The target is a DUF3263 domain-containing protein from Microbacterium: MSTVGTGELLDFERAWPRHSGAKEVAIRAHGLTPARYYVLLRRAAVSHEGQAHDAVTAHRIIRLRRS

The starting binder is a nanobody, numbered sequentially along its chain like the target: QVQLQESGGGLEQPGGSLRLSCATSGVDGSIVGSGWYRQAPGKQRELVATFRGWTRTEYADFVEGRFTISRDNAKNTVYLQMNGLRPEDTAVYYCHAIIVLPSRVRPLDYWGQGTQVTVSS

Backbone model:
């Protein structure tokens, strides 16, 4: 079983920035629970790899933590 | 409109290699599954290899380690590296994708037109 890539998580979040029923269906179809997805997404956003991949999306995710 | 375009098929000798490509265009959603099926004349279409979501990969038993599926998500392209080809691998190989669209909750299946692989002894 492979682990999901940092770039894949950020690309998905960029395309689906707001939570919705369709986003939840897509997350589950990708093999994750929504809770697990958001944990992995934050790890991707703070990582060097994630910021090199998509700094704009990564920084947006980091800022949402403060709210 | 989603389109799947296969390439890389052809004629090979037993023991040879081929690399199949499938580019997916027109996606307004998330590709949640992608891979390859095949169909030989007079037989039912059967799974060869597929990605299931981000974390799972499945291979049919007959692959026996000879084929490797890979992908380039930036290009929405999935590949099948086929090594150790045998005459029984002769078939039309079809690209398959499962896509969740933002406007729908039910995943939809999409198929390419197929690319012929022929392995002659």
């Amino acid at each position: 079983m492979s682990t999901v890539g940092t770039g894949e998580l950020l690309d998905f979040e960029r395309a689906w920035p707001r939570h919705s029923g369709a986003k939840e269906v897509a997350i589950r179809a990708h093999g994750l629970t929504p809770a697990r997805y958001y944990v992995l997404l934050r790890r991707a956003a703070v990582s060097h790899e994630g910021q090199a991949h998509d700094a704009v999306t990564a920084h947006r995710i980091i800022r949402l933590r403060r709210s | 409109q989603v389109q799947l375009q296969e390439s890389g098929g052809g004629l090979e000798q037993p023991g040879g290699s081929l690399r199949l490509s499938c580019a997916t265009s027109g996606v307004d959603g998330s590709i949640v599954g992608s891979g390859w099926y095949r169909q030989a004349p007079g037989k039912q279409r059967e799974l060869v290899a597929t990605f299931r979501g981000w974390t799972r990969t499945e291979y049919a038993d007959f692959v026996e380690g000879r084929f490797t599926i890979s992908r380039d998500n930036a290009k929405n392209t999935v590949y099948l590296q086929m090594n150790g080809l045998r005459p029984e691998d002769t078939a039309v190989y079809y690209c398959h994708a499962i896509i969740v669209l933002p406007s729908r909750v039910r995943p939809l299946d999409y198929w390419g037109q197929g690319t012929q692989v022929t392995v002659s002894s």

All structures here are predicted, and each verdict on binding is computed from them rather than measured.

Problem: What does S30L+T55P do to the starting nanobody?

Solution: The predicted effect is negative, and the model cannot place the variant reliably. The binder's Ser30, in CDR1, packs against target Phe12 and Trp16 and hydrogen-bonds to His30, a bond leucine's side chain cannot make. In CDR2, proline may distort the backbone that Thr55 uses to bond with target Ser2. The starting sequence remains the working design.

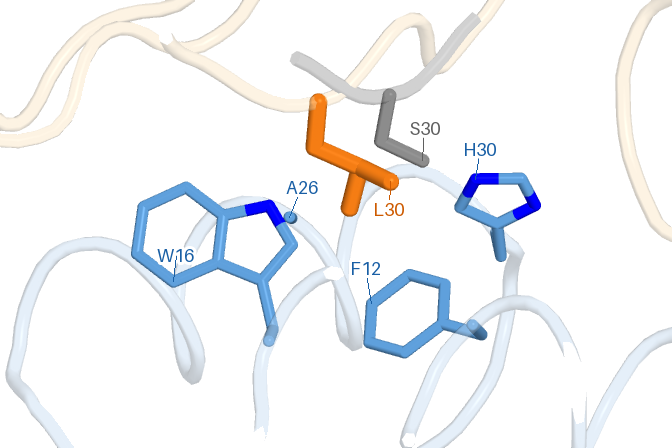
S30L beside target Phe12, Trp16 and His30, with the old side chain gray, the new one orange and target residues blue. Only one of the repeated predictions is pictured each time, with dashes for its possible hydrogen bonds; the discussion ignores those that don't recur across predictions.

Problem: How does G29A+V32T+G53F fare?

Solution: Computed binding goes down, with no dependable pose. The binder's Val32 rests on target Ala26, Ala29 and His30, a largely nonpolar patch that may suit threonine less. Binder Gly29 and Gly53 only graze the target, but their flexibility may help shape the loops.

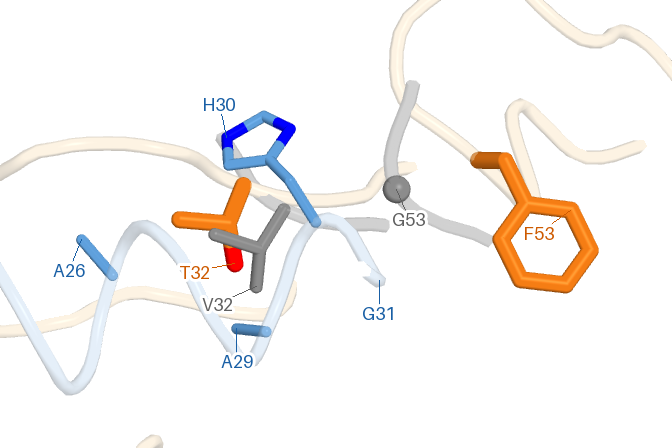
V32T and G53F near target Ala26, Ala29 and His30.

Problem: What happens with W54Q+P102V?

Solution: This is a poorer predicted binder, and its position on the target is uncertain. The binder's Trp54 nestles among target Val4, Glu8, Leu9, Phe12, His30, Leu32 and Tyr37 and hydrogen-bonds to His30. Smaller, polar glutamine probably fills this mostly hydrophobic pocket badly, though replacing Pro102 in CDR3, which lies against target Trp16, may also contribute.

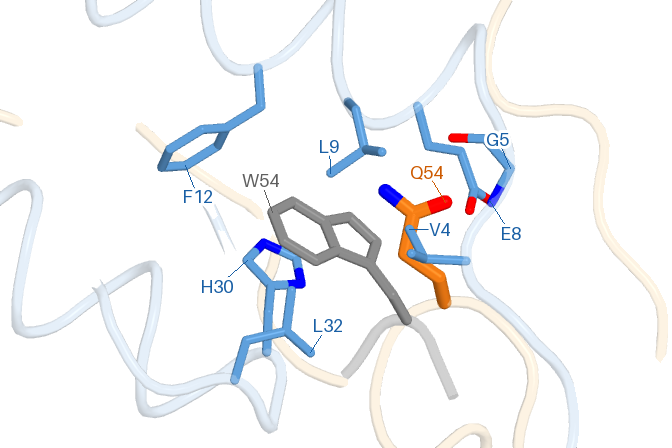
W54Q, overlaid on the earlier design's pose, among target Val4, Leu9, Phe12, His30 and Leu32.

Problem: And with T55Y+P102A?

Solution: The predicted effect is negative, and no clear binding arrangement emerges. Tyrosine could in principle keep Thr55's backbone bond to target Ser2, but its ring needs more room. Alanine offers target Trp16 less surface than proline does. Either could be responsible.

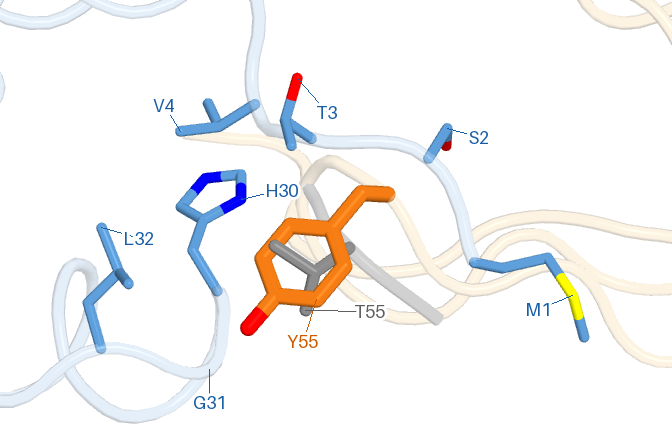
T55Y near target Ser2, Val4 and Leu32.

Problem: How does G29I+G53R+T55N compare with the working design?

Solution: Computed binding falls, and the docking is unreliable. Binder Gly29 skims target Trp16, while Gly53 skims Ala29 and His30. Large side chains here might crowd the interface or bend the loops, and asparagine might disturb the backbone bond from position 55 to target Ser2.

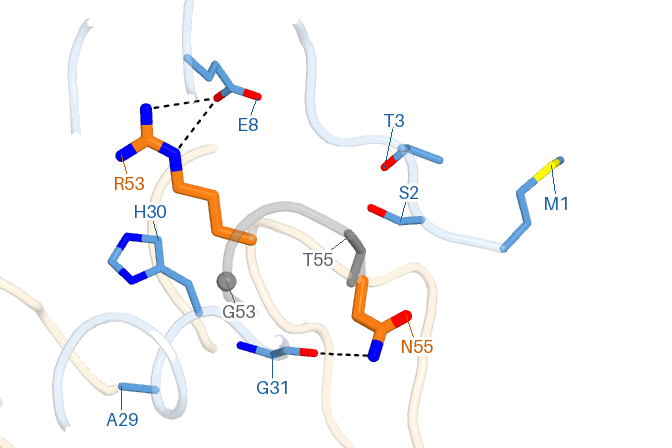
T55N and G53R near target Ser2, Ala29 and His30.

Problem: What is the effect of G29N+S30A+W54F?

Solution: The variant is a poorer predicted binder, without a trustworthy pose. Phenylalanine keeps position 54 aromatic but is smaller than tryptophan and lacks its ring NH, while alanine removes Ser30's hydroxyl. Both original residues hydrogen-bond to target His30, so weaker bonding there is one possible cause.

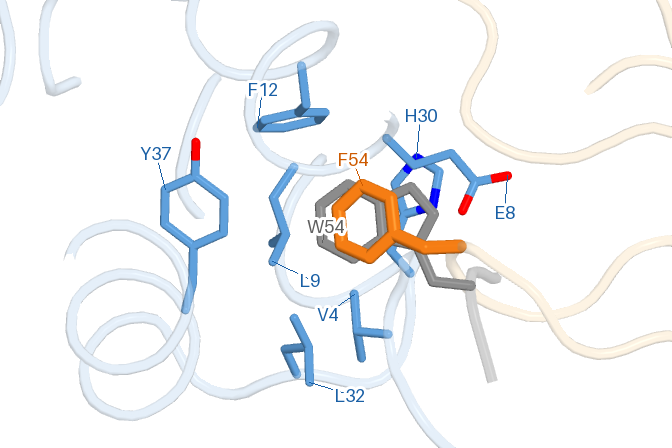
W54F among target Leu9, Phe12, His30, Leu32 and Tyr37.

Problem: What does L101P+P102K+R104K do in CDR3?

Solution: Computed binding goes up sharply, and this becomes the working design. Lys102 packs on target Trp16 as proline did and adds a hydrogen bond to the backbone of Ala15. Lysine suits such a spot, with a hydrocarbon stem to lie along a ring and an amino tip to reach a carbonyl. Binder Pro101 and Lys104 touch the target as lightly as their predecessors. The new bond may help, but the three replacements cannot be credited separately.

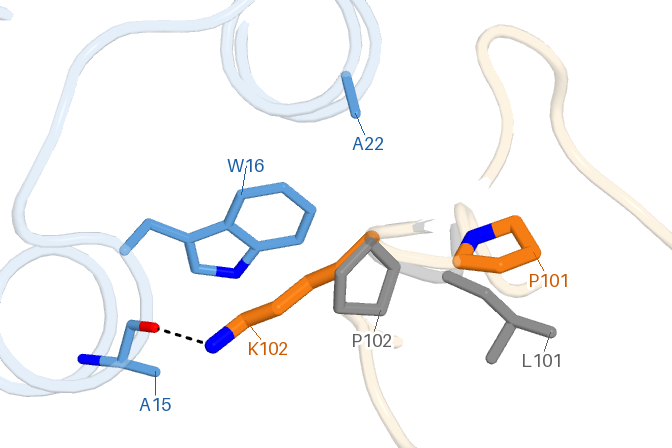
P102K and L101P beside target Ala15, Trp16 and Ala22.

Problem: How does V32I+T55W+P101H change the picture?

Solution: The predicted effect is strongly negative. Binder Ile32 keeps valine's packing on target Ala29 and His30, His101 stays peripheral, and Val100 gains contact with target Trp16. Trp55 reaches target Val4 and Leu32 but gives up threonine's bonds to Ser2, and neighboring Trp54 loses its backbone bond with His30. The new packing apparently does not repay the lost hydrogen bonds.

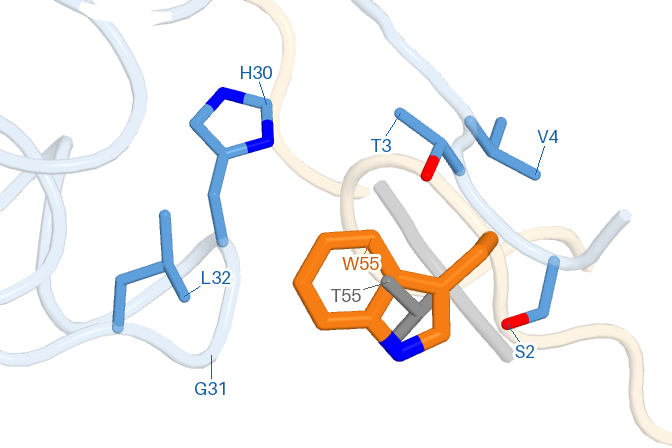
T55W near target Ser2, Val4, His30 and Leu32.

Problem: What follows from S30V+T55Q+K102S?

Solution: This is a much poorer predicted binder, which the model cannot seat with certainty. Valine lacks a hydroxyl for target His30, serine is probably too short to copy Lys102's reach to Ala15, and glutamine replaces the threonine bonded to target Ser2.

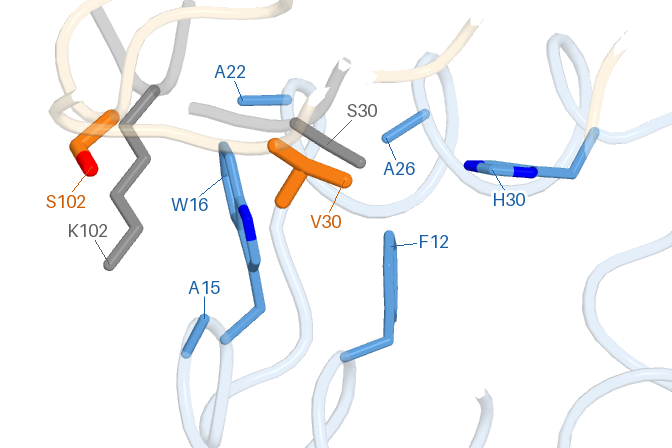
S30V and K102S near target Phe12, Ala15, Trp16 and His30.

Problem: How does S30W+P101Y+V105L perform?

Solution: Computed binding drops steeply. Binder Trp30 keeps serine's contacts, including a hydrogen bond to target His30, and adds Ala15. Leu105 settles onto target Gly21 and Ala22, while Tyr101 stays marginal. However, binder Asn73 loses its bond to target Glu8, and Val100 leaves target Val25. The extra bulk may shift the nanobody away from its existing contacts.

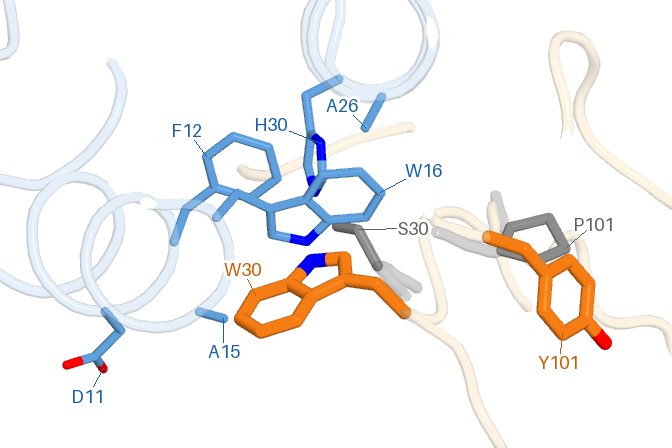
S30W and P101Y near target Phe12, Ala15, Trp16 and His30.

Problem: What about E58D+S103T+V105P?

Solution: The predicted effect is positive, and all three replacements join the working design. Binder positions 58 and 103 make no lasting target contact before or after, and Pro105 brushes target Gly21, Ala22 and Val25 just as valine did. Proline might stiffen CDR3, but the contacts do not explain the gain.

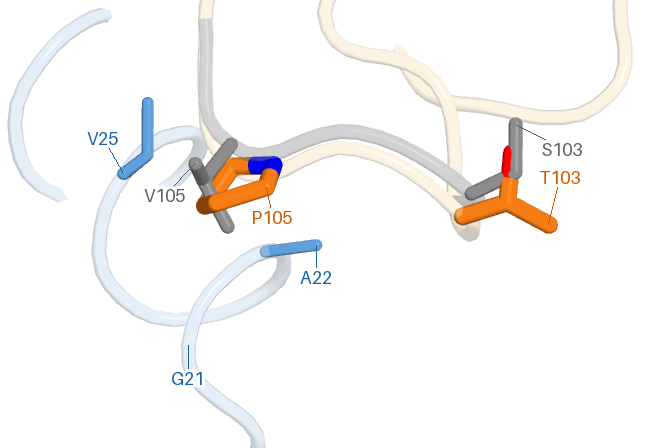
V105P and S103T, shown with target Gly21, Ala22 and Val25.

Problem: What does G53R+W54F+T55Y do in CDR2?

Solution: The variant is a far poorer predicted binder, with no settled pose. It shrinks the ring in the pocket around target Phe12 and enlarges both neighbors, including the threonine that lies on target Ser2 and Val4. This stretch plausibly needs a close fit.

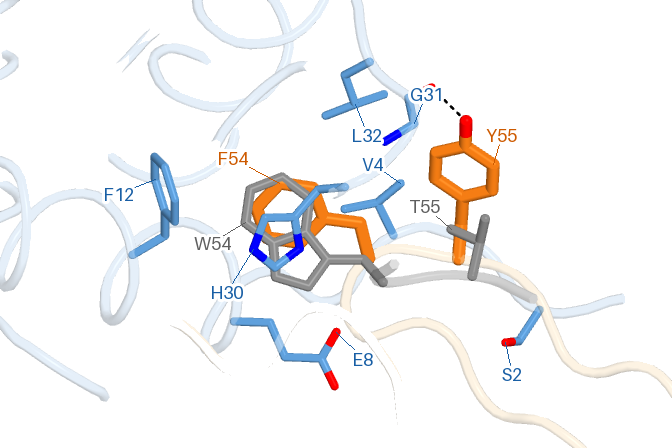
W54F and T55Y near target Ser2, Val4, Phe12 and His30.

Problem: How does G29R+T55I+P105L turn out?

Solution: Computed binding goes down a long way, and the placement becomes doubtful. Isoleucine branches like Thr55 but is larger and wholly nonpolar beside target Ser2. The other replacements remove a glycine near target Trp16 and a proline near Ala22, so altered loop shapes could also be the cause.

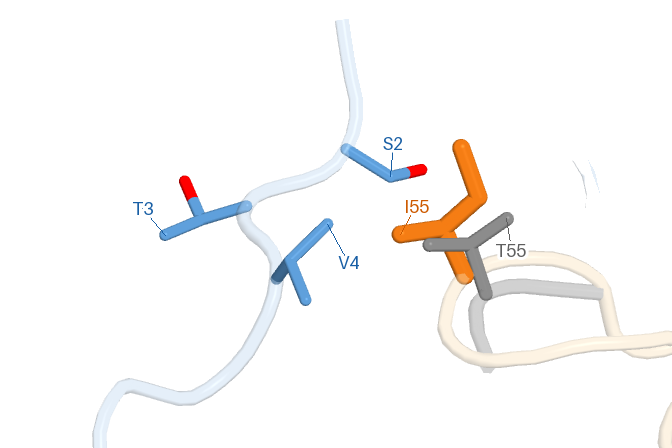
T55I beside target Ser2, Thr3 and Val4.

Problem: What is the result of V32I+G53L?

Solution: The predicted effect is strongly negative, leaving no credible pose. Both binder positions face target Ala29 and His30. Ile32 kept its packing in an earlier, also poorer, variant, so suspicion leans toward Leu53, or toward the pair crowding the same patch.

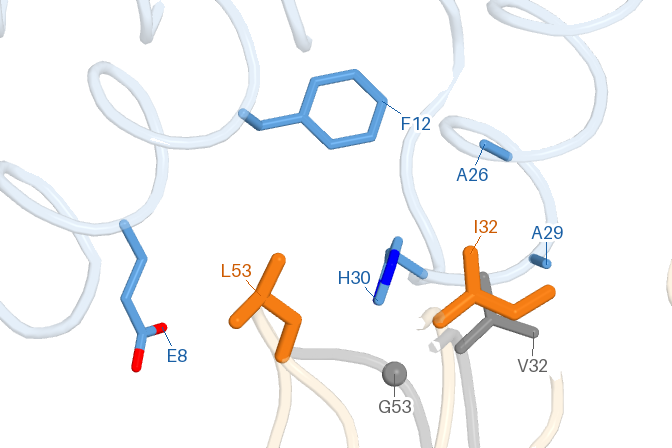
V32I and G53L near target Ala26, Ala29 and His30.

Problem: How does G29S+S30N+K102S fare?

Solution: It is a much poorer predicted binder, and where it sits is unclear. Asparagine can hydrogen-bond, but may not match Ser30's geometry at target His30. Ser29 restricts a flexible position, and Ser102 again lacks lysine's length for contacting target Ala15 and Trp16.

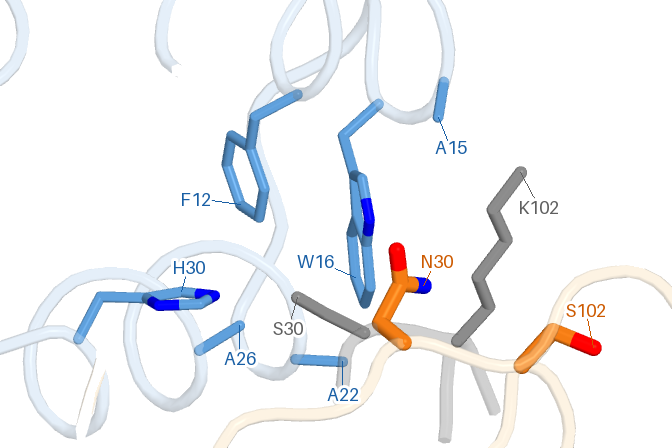
S30N and K102S, overlaid on the earlier design's pose, near target Ala15, Trp16 and His30.

Problem: What happens with V100W+R106W?

Solution: Computed binding falls heavily, and the model finds no convincing placement. Binder Val100 fits against the helical residues Val25 and Ala26 of the target, and Arg106 just reaches Val25. Two large rings may be more than that surface can accommodate.

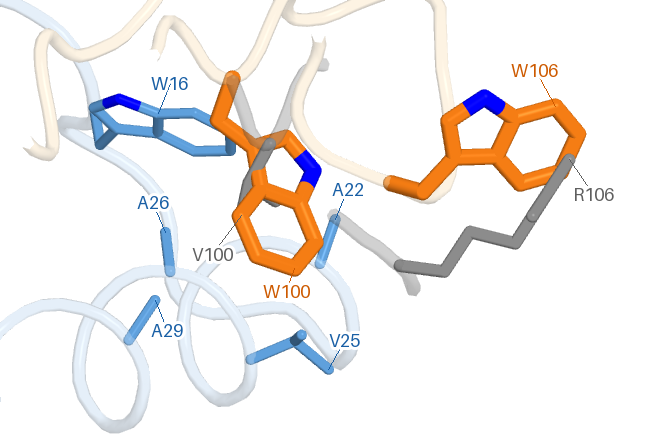
V100W and R106W near target Ala22, Val25 and Ala26.

Problem: What does K102R+K104R+P105L bring?

Solution: The predicted effect is negative. Binder Arg102 preserves lysine's contacts with target Ala15 and Trp16, Arg104 still only grazes Ala22, and Leu105 packs more closely on Gly21 and Ala22. These contacts do not account for the decline, though losing proline's rigidity might contribute.

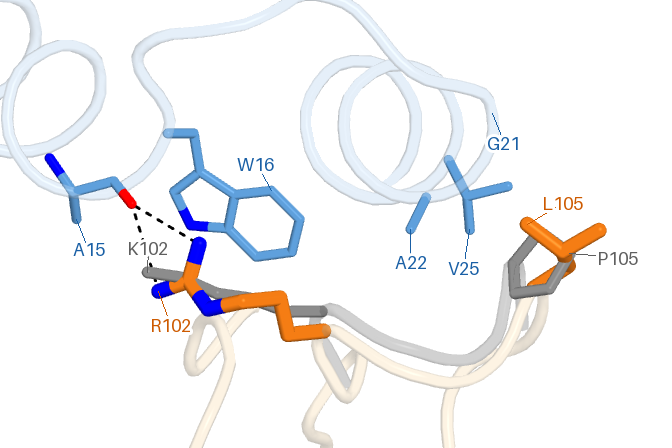
K102R and P105L near target Ala15, Trp16, Gly21 and Ala22.

Problem: How does I98Q+L108F compare?

Solution: This is a better predicted binder, and it becomes the working design. Neither binder position holds a steady contact with the target, before or after. They lie toward the two ends of CDR3 and might support its shape, but the contacts offer no explanation.

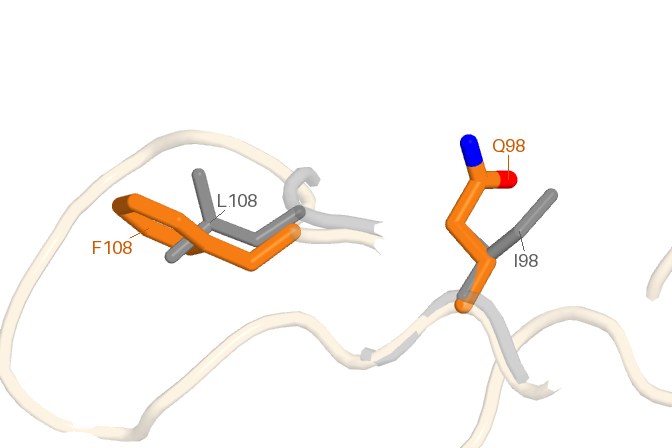
I98Q and L108F, with no target residue close enough to draw.

Problem: What is the effect of G53S+W54V?

Solution: Computed binding goes down sharply, and the pose is unresolved. Valine is hydrophobic but probably too small for Trp54's pocket, and its side chain cannot hydrogen-bond to target His30. Serine may also constrain the backbone at binder position 53.

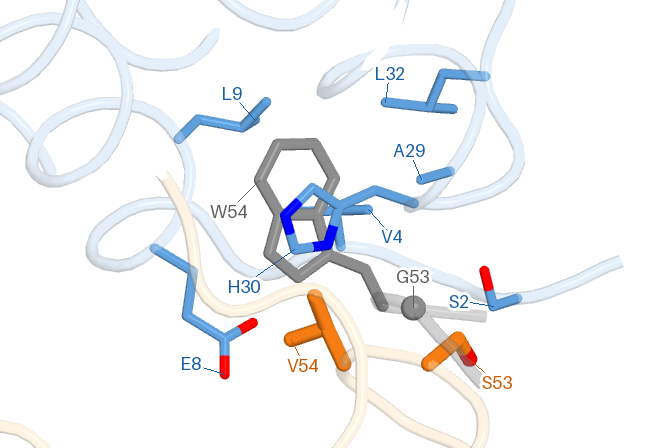
W54V and G53S near target Val4, Leu9, His30 and Leu32.

The best design overall carries E58D+I98Q+L101P+P102K+S103T+R104K+V105P+L108F. It is a far better predicted binder than the start, and its interface is modelled with confidence.

Its sequence is: QVQLQESGGGLEQPGGSLRLSCATSGVDGSIVGSGWYRQAPGKQRELVATFRGWTRTDYADFVEGRFTISRDNAKNTVYLQMNGLRPEDTAVYYCHAQIVPKTKPRPFDYWGQGTQVTVSS

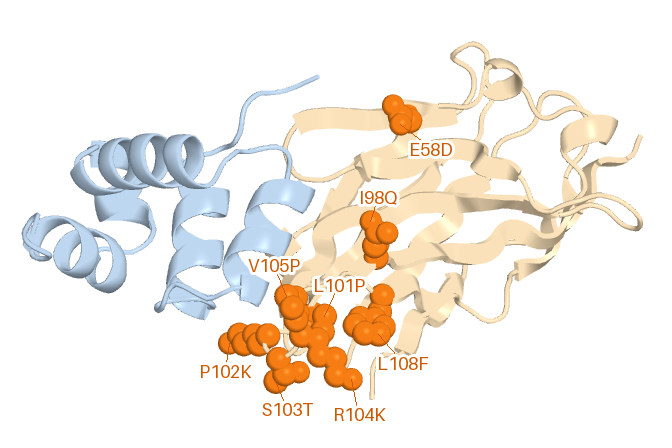
The whole final complex, with the target pale blue, the binder pale orange and side chains that differ from the start as orange spheres.

For this target, the predictions favor tryptophan at binder position 54, filling the pocket around target Leu9, Phe12, Leu32 and Tyr37 and bonding to His30. Small, polar Ser30 also bonds to target His30 while packing on Phe12 and Trp16. Compact valines at binder positions 32 and 100 cover the patch from target Val25 to His30. In the framework, Arg71 forms a salt bridge and Asn73 a hydrogen bond with target Glu8. At binder position 102, long, basic lysine lies on target Trp16 and reaches the backbone of Ala15.

The predictions argue against shrinking Trp54, shortening Lys102, enlarging Ser30 or the valines, and replacing Gly29, Gly53 or Thr55. Since replacements always came in groups, these are patterns rather than isolated effects. Extra packing alone is a poor guide, especially when existing hydrogen bonds are lost. The computed gains all come from variants that leave the CDR1 and CDR2 contact residues intact and adjust CDR3, often at positions with little or no target contact.